# Editing a nanobody against a DjlA N-terminal domain-containing protein

The surface this nanobody covers is mostly helical, with a short loop at one side. Hydrophobic side chains run across it, interspersed with acidic ones. It belongs to a co-chaperone DjlA N-terminal domain-containing protein from Bacteroidales.

Target sequence: MNVILSKQEKYAIVSVLIKIMEADGIIDPHEVEFLDGVLVDLNISEQEMEIIQEYDLGQDIAIIKQLSNEKMNAAKELFIKMAKCDGYADPRELQIISSLA

Starting nanobody: QVQLQESGGGLVQPGGSLTLSCAASGYTDDILEMGWFRQAPGKENEGVAAILDFINRTTYADSVKGRFTISRDNAKDTVYLRMNSLKPEDTAIYYCASLVRDLETNKAIEYWGQGTQVTVSS

Here is the predicted structure of the unmutated complex.
């Protein structure tokens, strides 16, 4: 990710990634590995993860809709990659992504 | 080297309960995920329940929500799957599996147990 994000922007993006990962009711190690890589890249600590898990989807949407075009495109790329980790996106995952448009 | 050993499988009547155990040993690295997968005859392997250690969450497949509970003994390297209200479609070989980030290579490595048979039949 080549953009500079605020803490709240990082937290909302990671929160959405977790919700996408959980949306289809399928446990997939590829999604776990992808999310882990994002946490490393964004330097998310264990304490920050506890904060992130208190975010609800409405809070996430509010923050993400305020993103600049550059930041929004980067976030959407991550959301789509998470949804396609096993090659196909579940309709529930796509619904989350569409609500951010 | 991580080793996983399942136990607790067996034959049970519909509506019955079983608890599976997975003893783990040999961890020297970061655990990302530890959980249960199953494979029924003629079906693909599917995830059942997992503890996502790296984000401190638990997750369940839709087909088992409300019936199965995953837990961990903090004093032991043991993960449990408590299965209630068992149905014939829960019949499968159940595998304990773990995803671990190797601290020396930074790669994620999957470890699998040998499996334990659960059969739900009248």
């Amino acid at each position: 990710m080549n953009v500079i994000l605020s803490k709240q922007e990082k937290y909302a993006i990671v929160s959405v990634l977790i919700k996408i990962m959980e949306a289809d009711g399928i446990i997939d190690p590829h999604e776990v590995e992808f999310l882990d890589g994002v946490l490393v890249d964004l330097n998310i600590s264990e304490q920050e993860m506890e904060i992130i898990q208190e975010y609800d989807l409405g809070q996430d949407i509010a923050i993400i809709k305020q993103l600049s075009n550059e930041k929004m495109n980067a976030a959407k790329e991550l959301f789509i990659k998470m949804a396609k980790c096993d090659g196909y996106a579940d309709p529930r995952e796509l619904q989350i992504i569409s609500s951010l448009a | 080297q991580v080793q996983l050993q399942e136990s607790g499988g067996g034959l049970v009547q519909p509506g019955g309960s079983l608890t599976l155990s997975c003893a783990a040993s040999g961890y020297t690295d970061d655990i990302l995920e530890m959980g249960w997968f199953r494979q029924a005859p003629g079906k693909e392997n599917e995830g059942v329940a997992a503890i996502l250690d790296f984000i401190n969450r638990t997750t369940y497949a839709d087909s088992v929500k409300g019936r199965f509970t995953i837990s961990r003994d903090n004093a032991k390297d043991t993960v449990y799957l408590r299965m209630n209200s068992l149905k014939p479609e829960d019949t499968a070989i159940y595998y304990c599996a773990s995803l671990v980030r190797d601290l020396e290579t930074n790669k994620a490595i999957e470890y699998w147990g040998q499996g334990t048979q659960v059969t739900v039949s009248s």

Residues are numbered sequentially along each chain, without an antibody numbering scheme. All structures and outcomes here are computed, and none is measured. Each design makes one edit to the working design, the best one so far, and is compared with it.

## R57A

As a result of R57A, predicted affinity drops sharply. The binder's Arg57, in CDR2, forms a salt bridge with the target's Glu22, hydrogen bonds to Gln53, and rests against Gln53 and Ile18. Alanine is too short and nonpolar to take over that work, which may be why the variant has no reliable placement on the target. Arg57 stays.

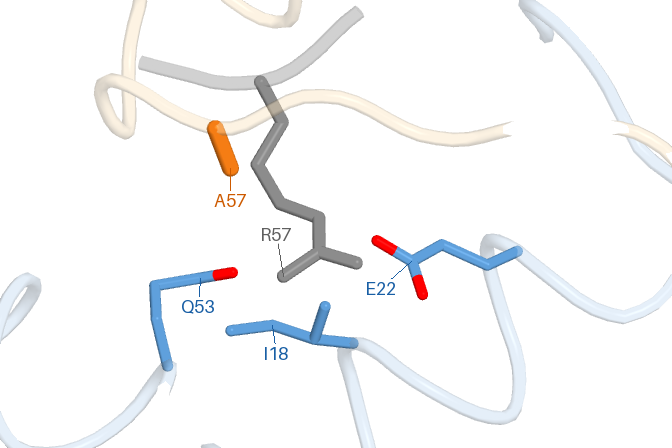
R57A beside the target's Ile18, Glu22 and Gln53, with the old side chain in gray, the new one in orange and target residues in blue. These views use one predicted model apiece and draw its polar contacts as dashes; some don't hold up in repeat predictions, and the text doesn't count them.

## L32H

With L32H, predicted binding goes down a long way. The binder's Leu32, in CDR1, lies against the target's Asp36. Histidine substitutes a flat, polar ring for a branched hydrocarbon and could fit that space poorly, but the model gives no dependable pose to inspect. The edit is dropped.

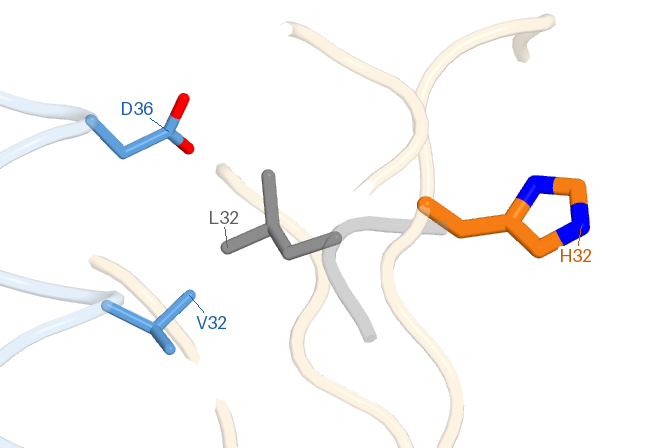
L32H near the target's Val32 and Asp36.

## L32A

Once L32A is introduced, the nanobody is expected to bind much more weakly, and its position on the target becomes uncertain. Alanine stays nonpolar but removes most of the bulk that meets the target's Asp36. Being nonpolar is apparently not enough here, so the working design keeps leucine.

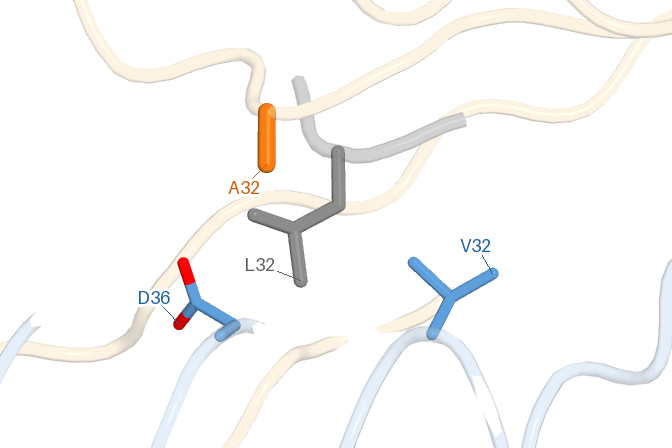
L32A with the target's Val32 and Asp36.

## I55D

I55D seems to diminish predicted affinity severely. The binder's Ile55, in CDR2, nestles among the target's Ile18, Leu35 and Met49, while its backbone hydrogen bonds to Gln53. Burying a carboxylate among such oily neighbors is usually costly. That is the likely trouble, although no trustworthy pose emerges to confirm it. Ile55 remains.

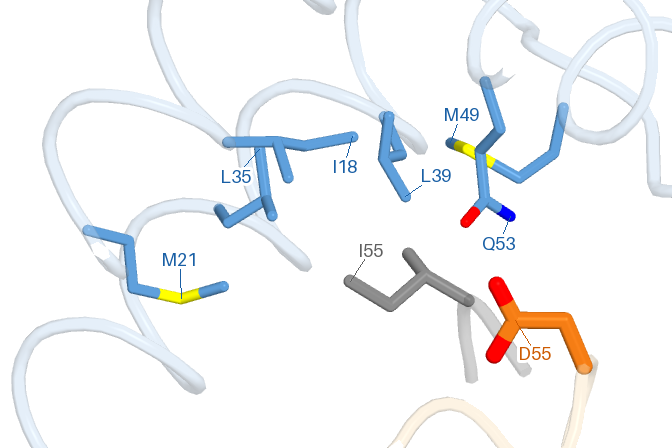
I55D laid onto the earlier design's pose, among the target's Ile18, Leu35, Met49 and Gln53.

## L32N

The L32N variant is predicted to bind far more weakly than the working design. Asparagine is close to leucine in shape and could in principle donate a hydrogen bond to the target's Asp36, yet the model cannot settle on a complex. Leucine's modest contact does not explain such sensitivity; perhaps it also supports its own loop. The starting sequence is still the working design.

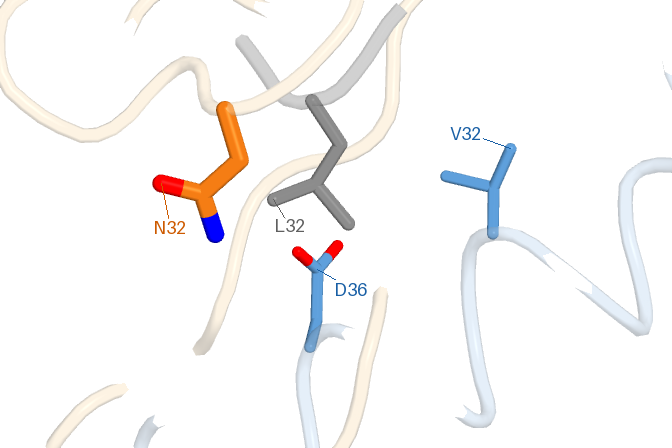
L32N next to the target's Val32 and Asp36.

## L99M

After L99M, predicted affinity holds. The binder's Leu99, in CDR3, touches the target's Val32, and the more flexible methionine reaches Pro29 and Glu33 as well. Meanwhile, the binder's own Glu33 loses contact with the target's Val32. The gains and the loss may offset each other, and the edit is not kept.

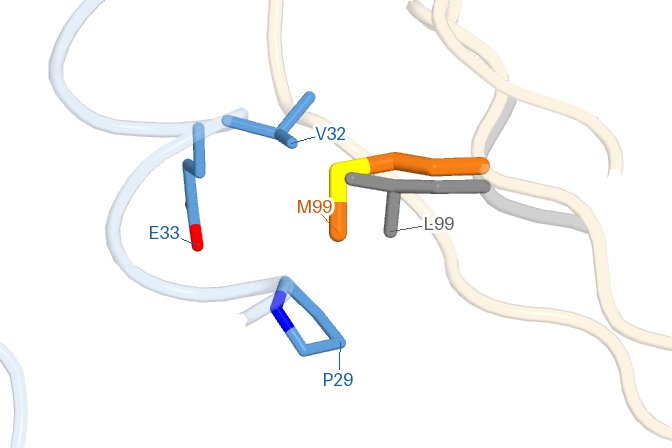
L99M facing the target's Pro29, Val32 and Glu33.

## F54I

With F54I, predicted binding goes up. At this CDR2 position, isoleucine meets the same target residues as phenylalanine: Val32, Leu35, Asp36 and Leu39. The differences lie elsewhere. The binder's Phe37 gains contact with the target's Ile27, Ile55 with Met21, and Arg101 with Val40. The binder's Arg57 stops resting against Ile18 and Gln53, and its Asp62 loses a salt bridge to the target's Arg92.

One reading is that the smaller side chain lets the nanobody settle more comfortably onto the hydrophobic surface. F54I joins the working design.

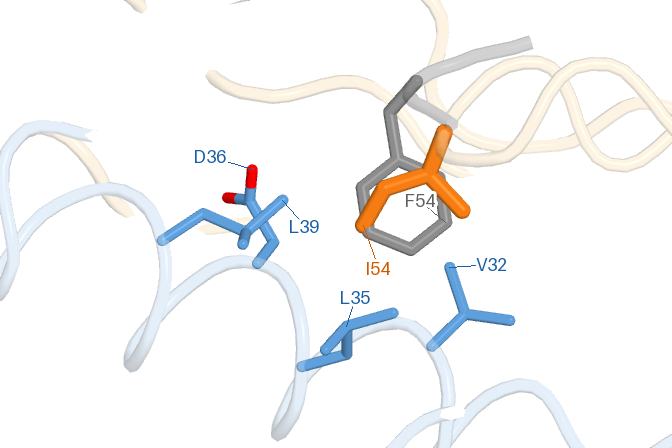
F54I against the target's Val32, Leu35, Asp36 and Leu39.

## L32I

Once L32I is added to the F54I design, the nanobody becomes a far weaker binder in the prediction, with no convincing pose. Isoleucine matches leucine's size and hydrophobicity but branches closer to the backbone. The contact with the target's Asp36 offers no clear reason for so large a response to so small a change. Leu32 is retained.

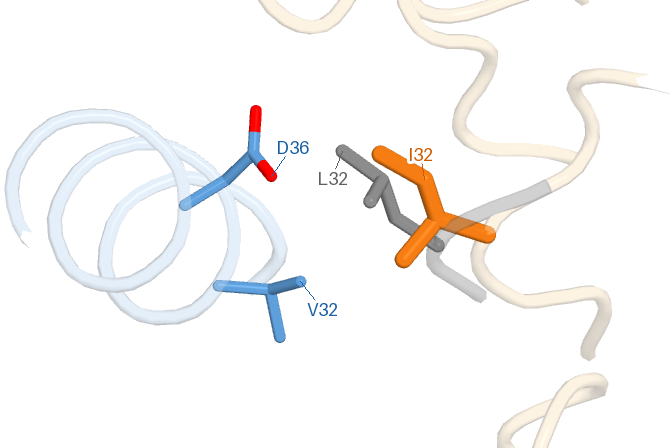
L32I laid onto the earlier design's pose, near the target's Val32 and Asp36.

## D30R

D30R seems to leave predicted affinity intact. The binder's Asp30, in CDR1, has no consistent partner, whereas arginine forms a salt bridge with the target's Asp36. At the same time, the binder's Ile55 loses the target's Met21, and Arg101 loses Val40. Exposed salt bridges compete with water, so this one may be worth only about as much as the lost packing. The edit is left out.

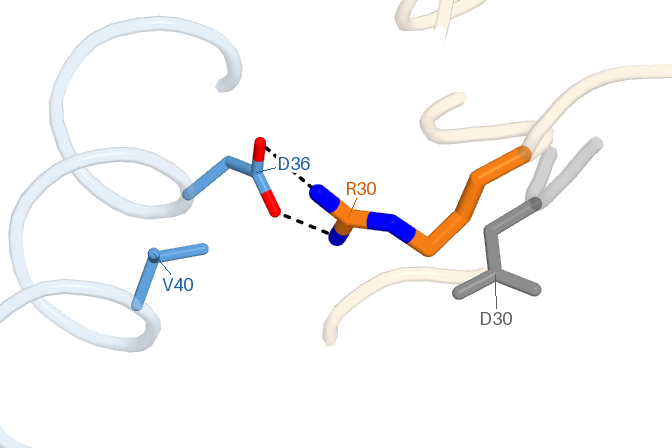
D30R with the target's Asp36 and Val40.

## I55R

For the I55R variant, modelled binding is much weaker than that of the working design, and the docking is unreliable. Isoleucine at this point contacts the target's Ile18 and Met21, with its backbone still bonded to Gln53. Acidic target residues lie nearby, but arginine fares badly, as aspartate did. This hydrophobic spot appears unsuited to charge of either sign, and Ile55 stays.

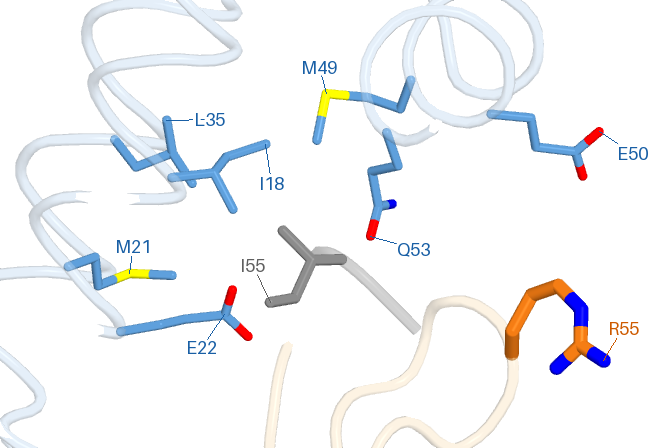
I55R laid onto the earlier design's pose, with the target's Ile18, Met21, Glu22, Glu50 and Gln53.

## E33M

As a result of E33M, predicted affinity increases. The binder's Glu33, in CDR1, presses a charged side chain against the target's nonpolar Val32. Methionine keeps that contact and adds the target's Pro29, although the binder's Arg101 lets go of Val40. The benefit probably comes from covering a hydrophobic patch with a matching side chain, and shedding a negative charge near an acidic surface may help too. The working design now carries F54I and E33M.

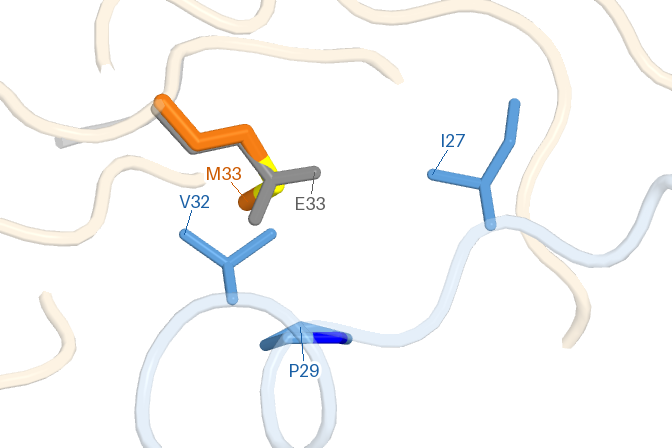
E33M beside the target's Ile27, Pro29 and Val32.

## A108V

With A108V, predicted binding stays put. Alanine and valine at this CDR3 position both touch the target's Glu33, so the extra bulk finds no new partner. The binder's Met33 also slips away from the target's Pro29. There seems to be room for valine but little to gain from it, and alanine is kept.

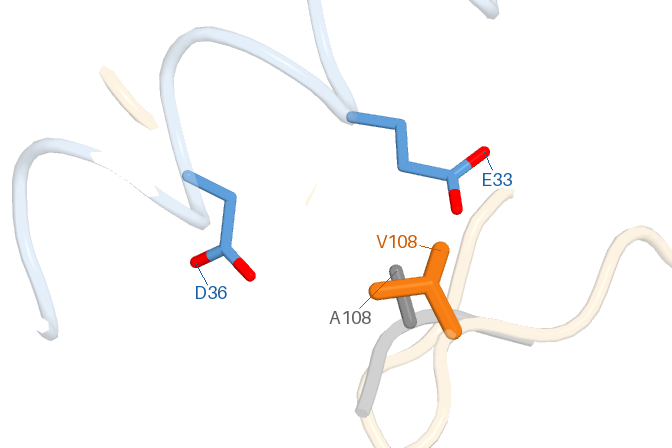
A108V near the target's Glu33 and Asp36.

## E110F

Once E110F is introduced, the nanobody is predicted to be a weaker binder. The binder's Glu110, in CDR3, sits close to the target's Glu33, a pairing of like charges. Phenylalanine removes that pairing and contacts the target's Pro29, but the binder's Phe37 loses its contact with Ile27. The bulky ring may disturb the fit along the target's loop by more than it contributes. Glu110 remains.

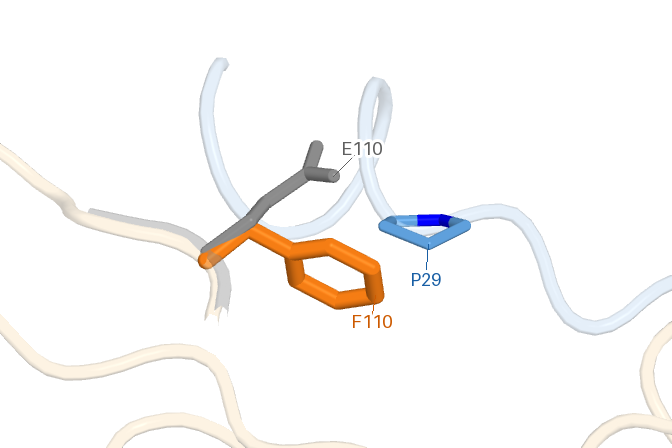
E110F next to the target's Pro29.

## I55T

I55T seems to diminish predicted affinity, though a bound pose survives. In the current working design, Ile55 contacts the target's Ile18 and Met49. Threonine keeps Ile18 and the backbone hydrogen bond to Gln53, but no longer reaches Met49. Together with the charged variants, this suggests that the site prefers a full-sized hydrophobic side chain. The edit is set aside.

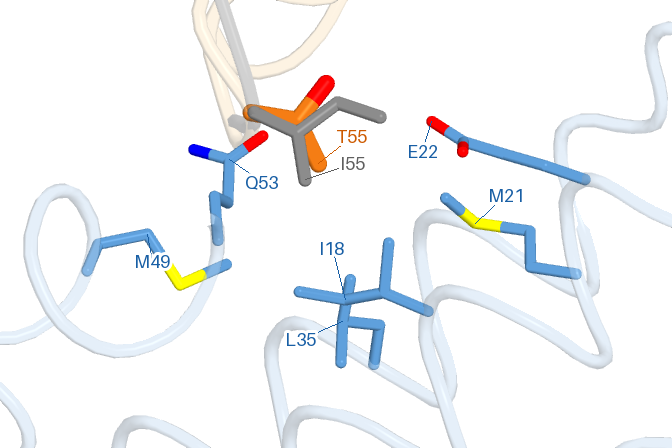
I55T among the target's Ile18, Met49 and Gln53.

## L32I alongside Met33

The L32I variant, now built on the design with Met33, is predicted to bind on par with the working design. Isoleucine keeps leucine's contact with the target's Asp36. The binder's Leu52 gains contact with the target's Val32, while Met33 loses Pro29.

The same edit fared very badly before, and the two backgrounds differ only by the neighboring E33M. Methionine may make the interface more forgiving, or the earlier result may partly reflect uncertainty in the prediction. With no gain on offer, Leu32 stays.

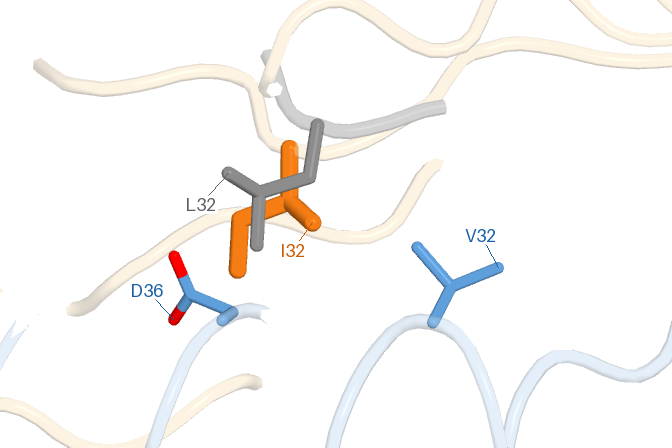
L32I with the target's Val32 and Asp36.

## L52I

After L52I, computed affinity is essentially unchanged. The binder's Leu52, in CDR2, only grazes the target's Met21 and Val32, while isoleucine makes firmer contact with Val32. Swapping one hydrophobic isomer for the other is apparently too small an adjustment to matter here, and the working design keeps leucine.

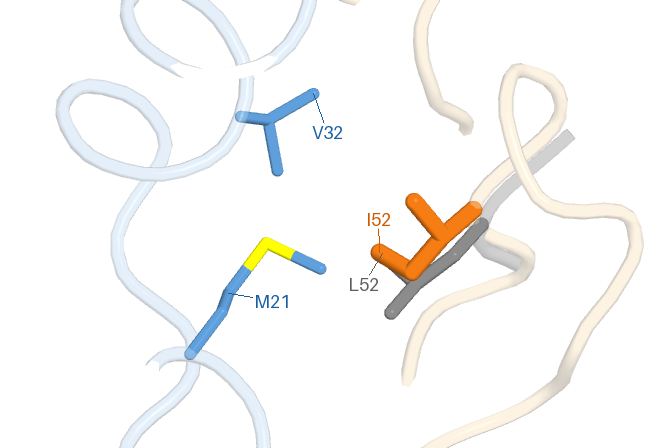
L52I near the target's Met21 and Val32.

## N106G

With N106G, expected binding stays level. The binder's Asn106, in CDR3, just brushes the target's Val40, and glycine has no lasting contact at all. The binder's Glu110 also ends up clear of the target's Glu33, without a net benefit. The asparagine side chain seems to contribute little, but the edit is not carried forward.

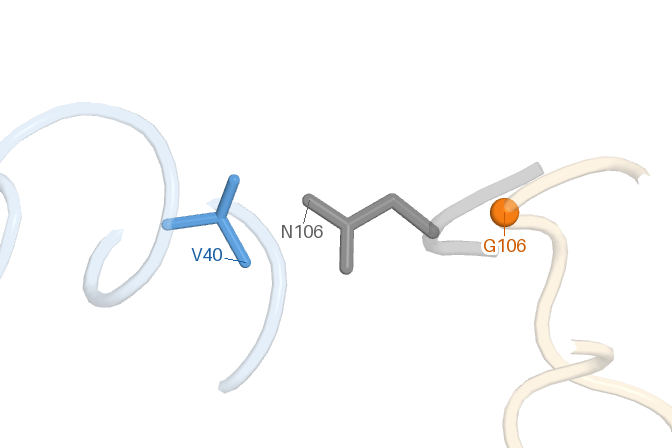
N106G beside the target's Val40.

## R57Q

Once R57Q is introduced, the nanobody is predicted to bind neither more tightly nor more weakly. Glutamine gives up arginine's packing and salt bridge with the target's Glu22 but preserves the hydrogen bond to Gln53. The salt bridge therefore looks dispensable in this design. Alanine's poor showing hints that the hydrogen bond matters more, although that edit was made on the starting sequence. Arg57 is retained.

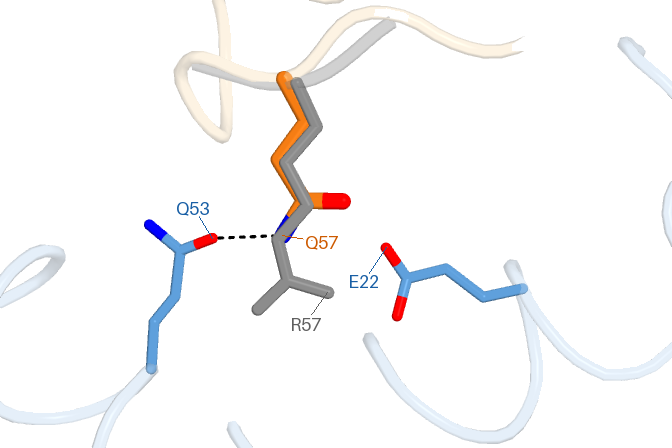
R57Q facing the target's Glu22 and Gln53.

## The final design

The best design overall combines E33M and F54I. It has a confidently modelled interface and is predicted to bind far better than the starting nanobody.

Final nanobody: QVQLQESGGGLVQPGGSLTLSCAASGYTDDILMMGWFRQAPGKENEGVAAILDIINRTTYADSVKGRFTISRDNAKDTVYLRMNSLKPEDTAIYYCASLVRDLETNKAIEYWGQGTQVTVSS

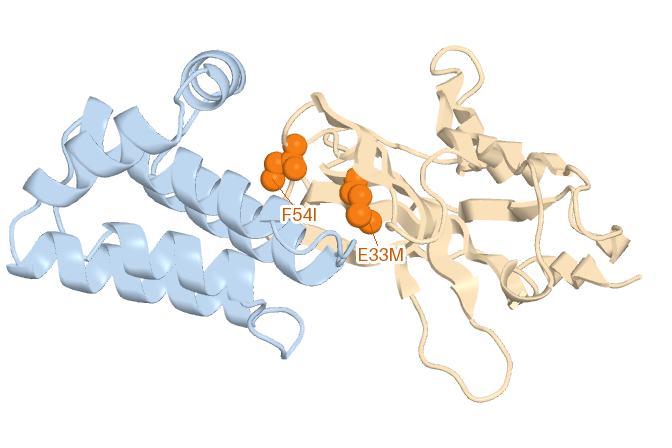
The whole final complex, with the target in pale blue, the binder in pale orange and the side chains that differ from the start as orange spheres.

## What this target wants from a binder

The predictions favor well-fitted hydrophobic side chains at the heart of the interface. Binder position 54 does better with isoleucine than phenylalanine against the target's Val32, Leu35, Asp36 and Leu39. Position 33 prefers methionine to glutamate over the target's Pro29 and Val32. Position 55 favors isoleucine, reaching the target's Ile18 and Met49. Position 32 is safest as leucine, with isoleucine tolerated only in the Met33 background.

Among the polar contacts, the predictions favor a side chain at position 57 that can hydrogen bond to the target's Gln53, either arginine or glutamine. The binder's Arg101 pairs with the target's Asp36, and Phe37, Ala50 and Thr59 cover the target's Ile27, though no edit tests these positions directly.

The changes to avoid, by the same predictions, are charge or a smaller polar residue at 55, alanine at 57, alanine, histidine or asparagine at 32, and phenylalanine at 110. The edits tried at 30, 52, 99, 106 and 108 are tolerated without improving predicted binding, even when they add a contact. On this surface, a new contact has to be weighed against what it displaces elsewhere.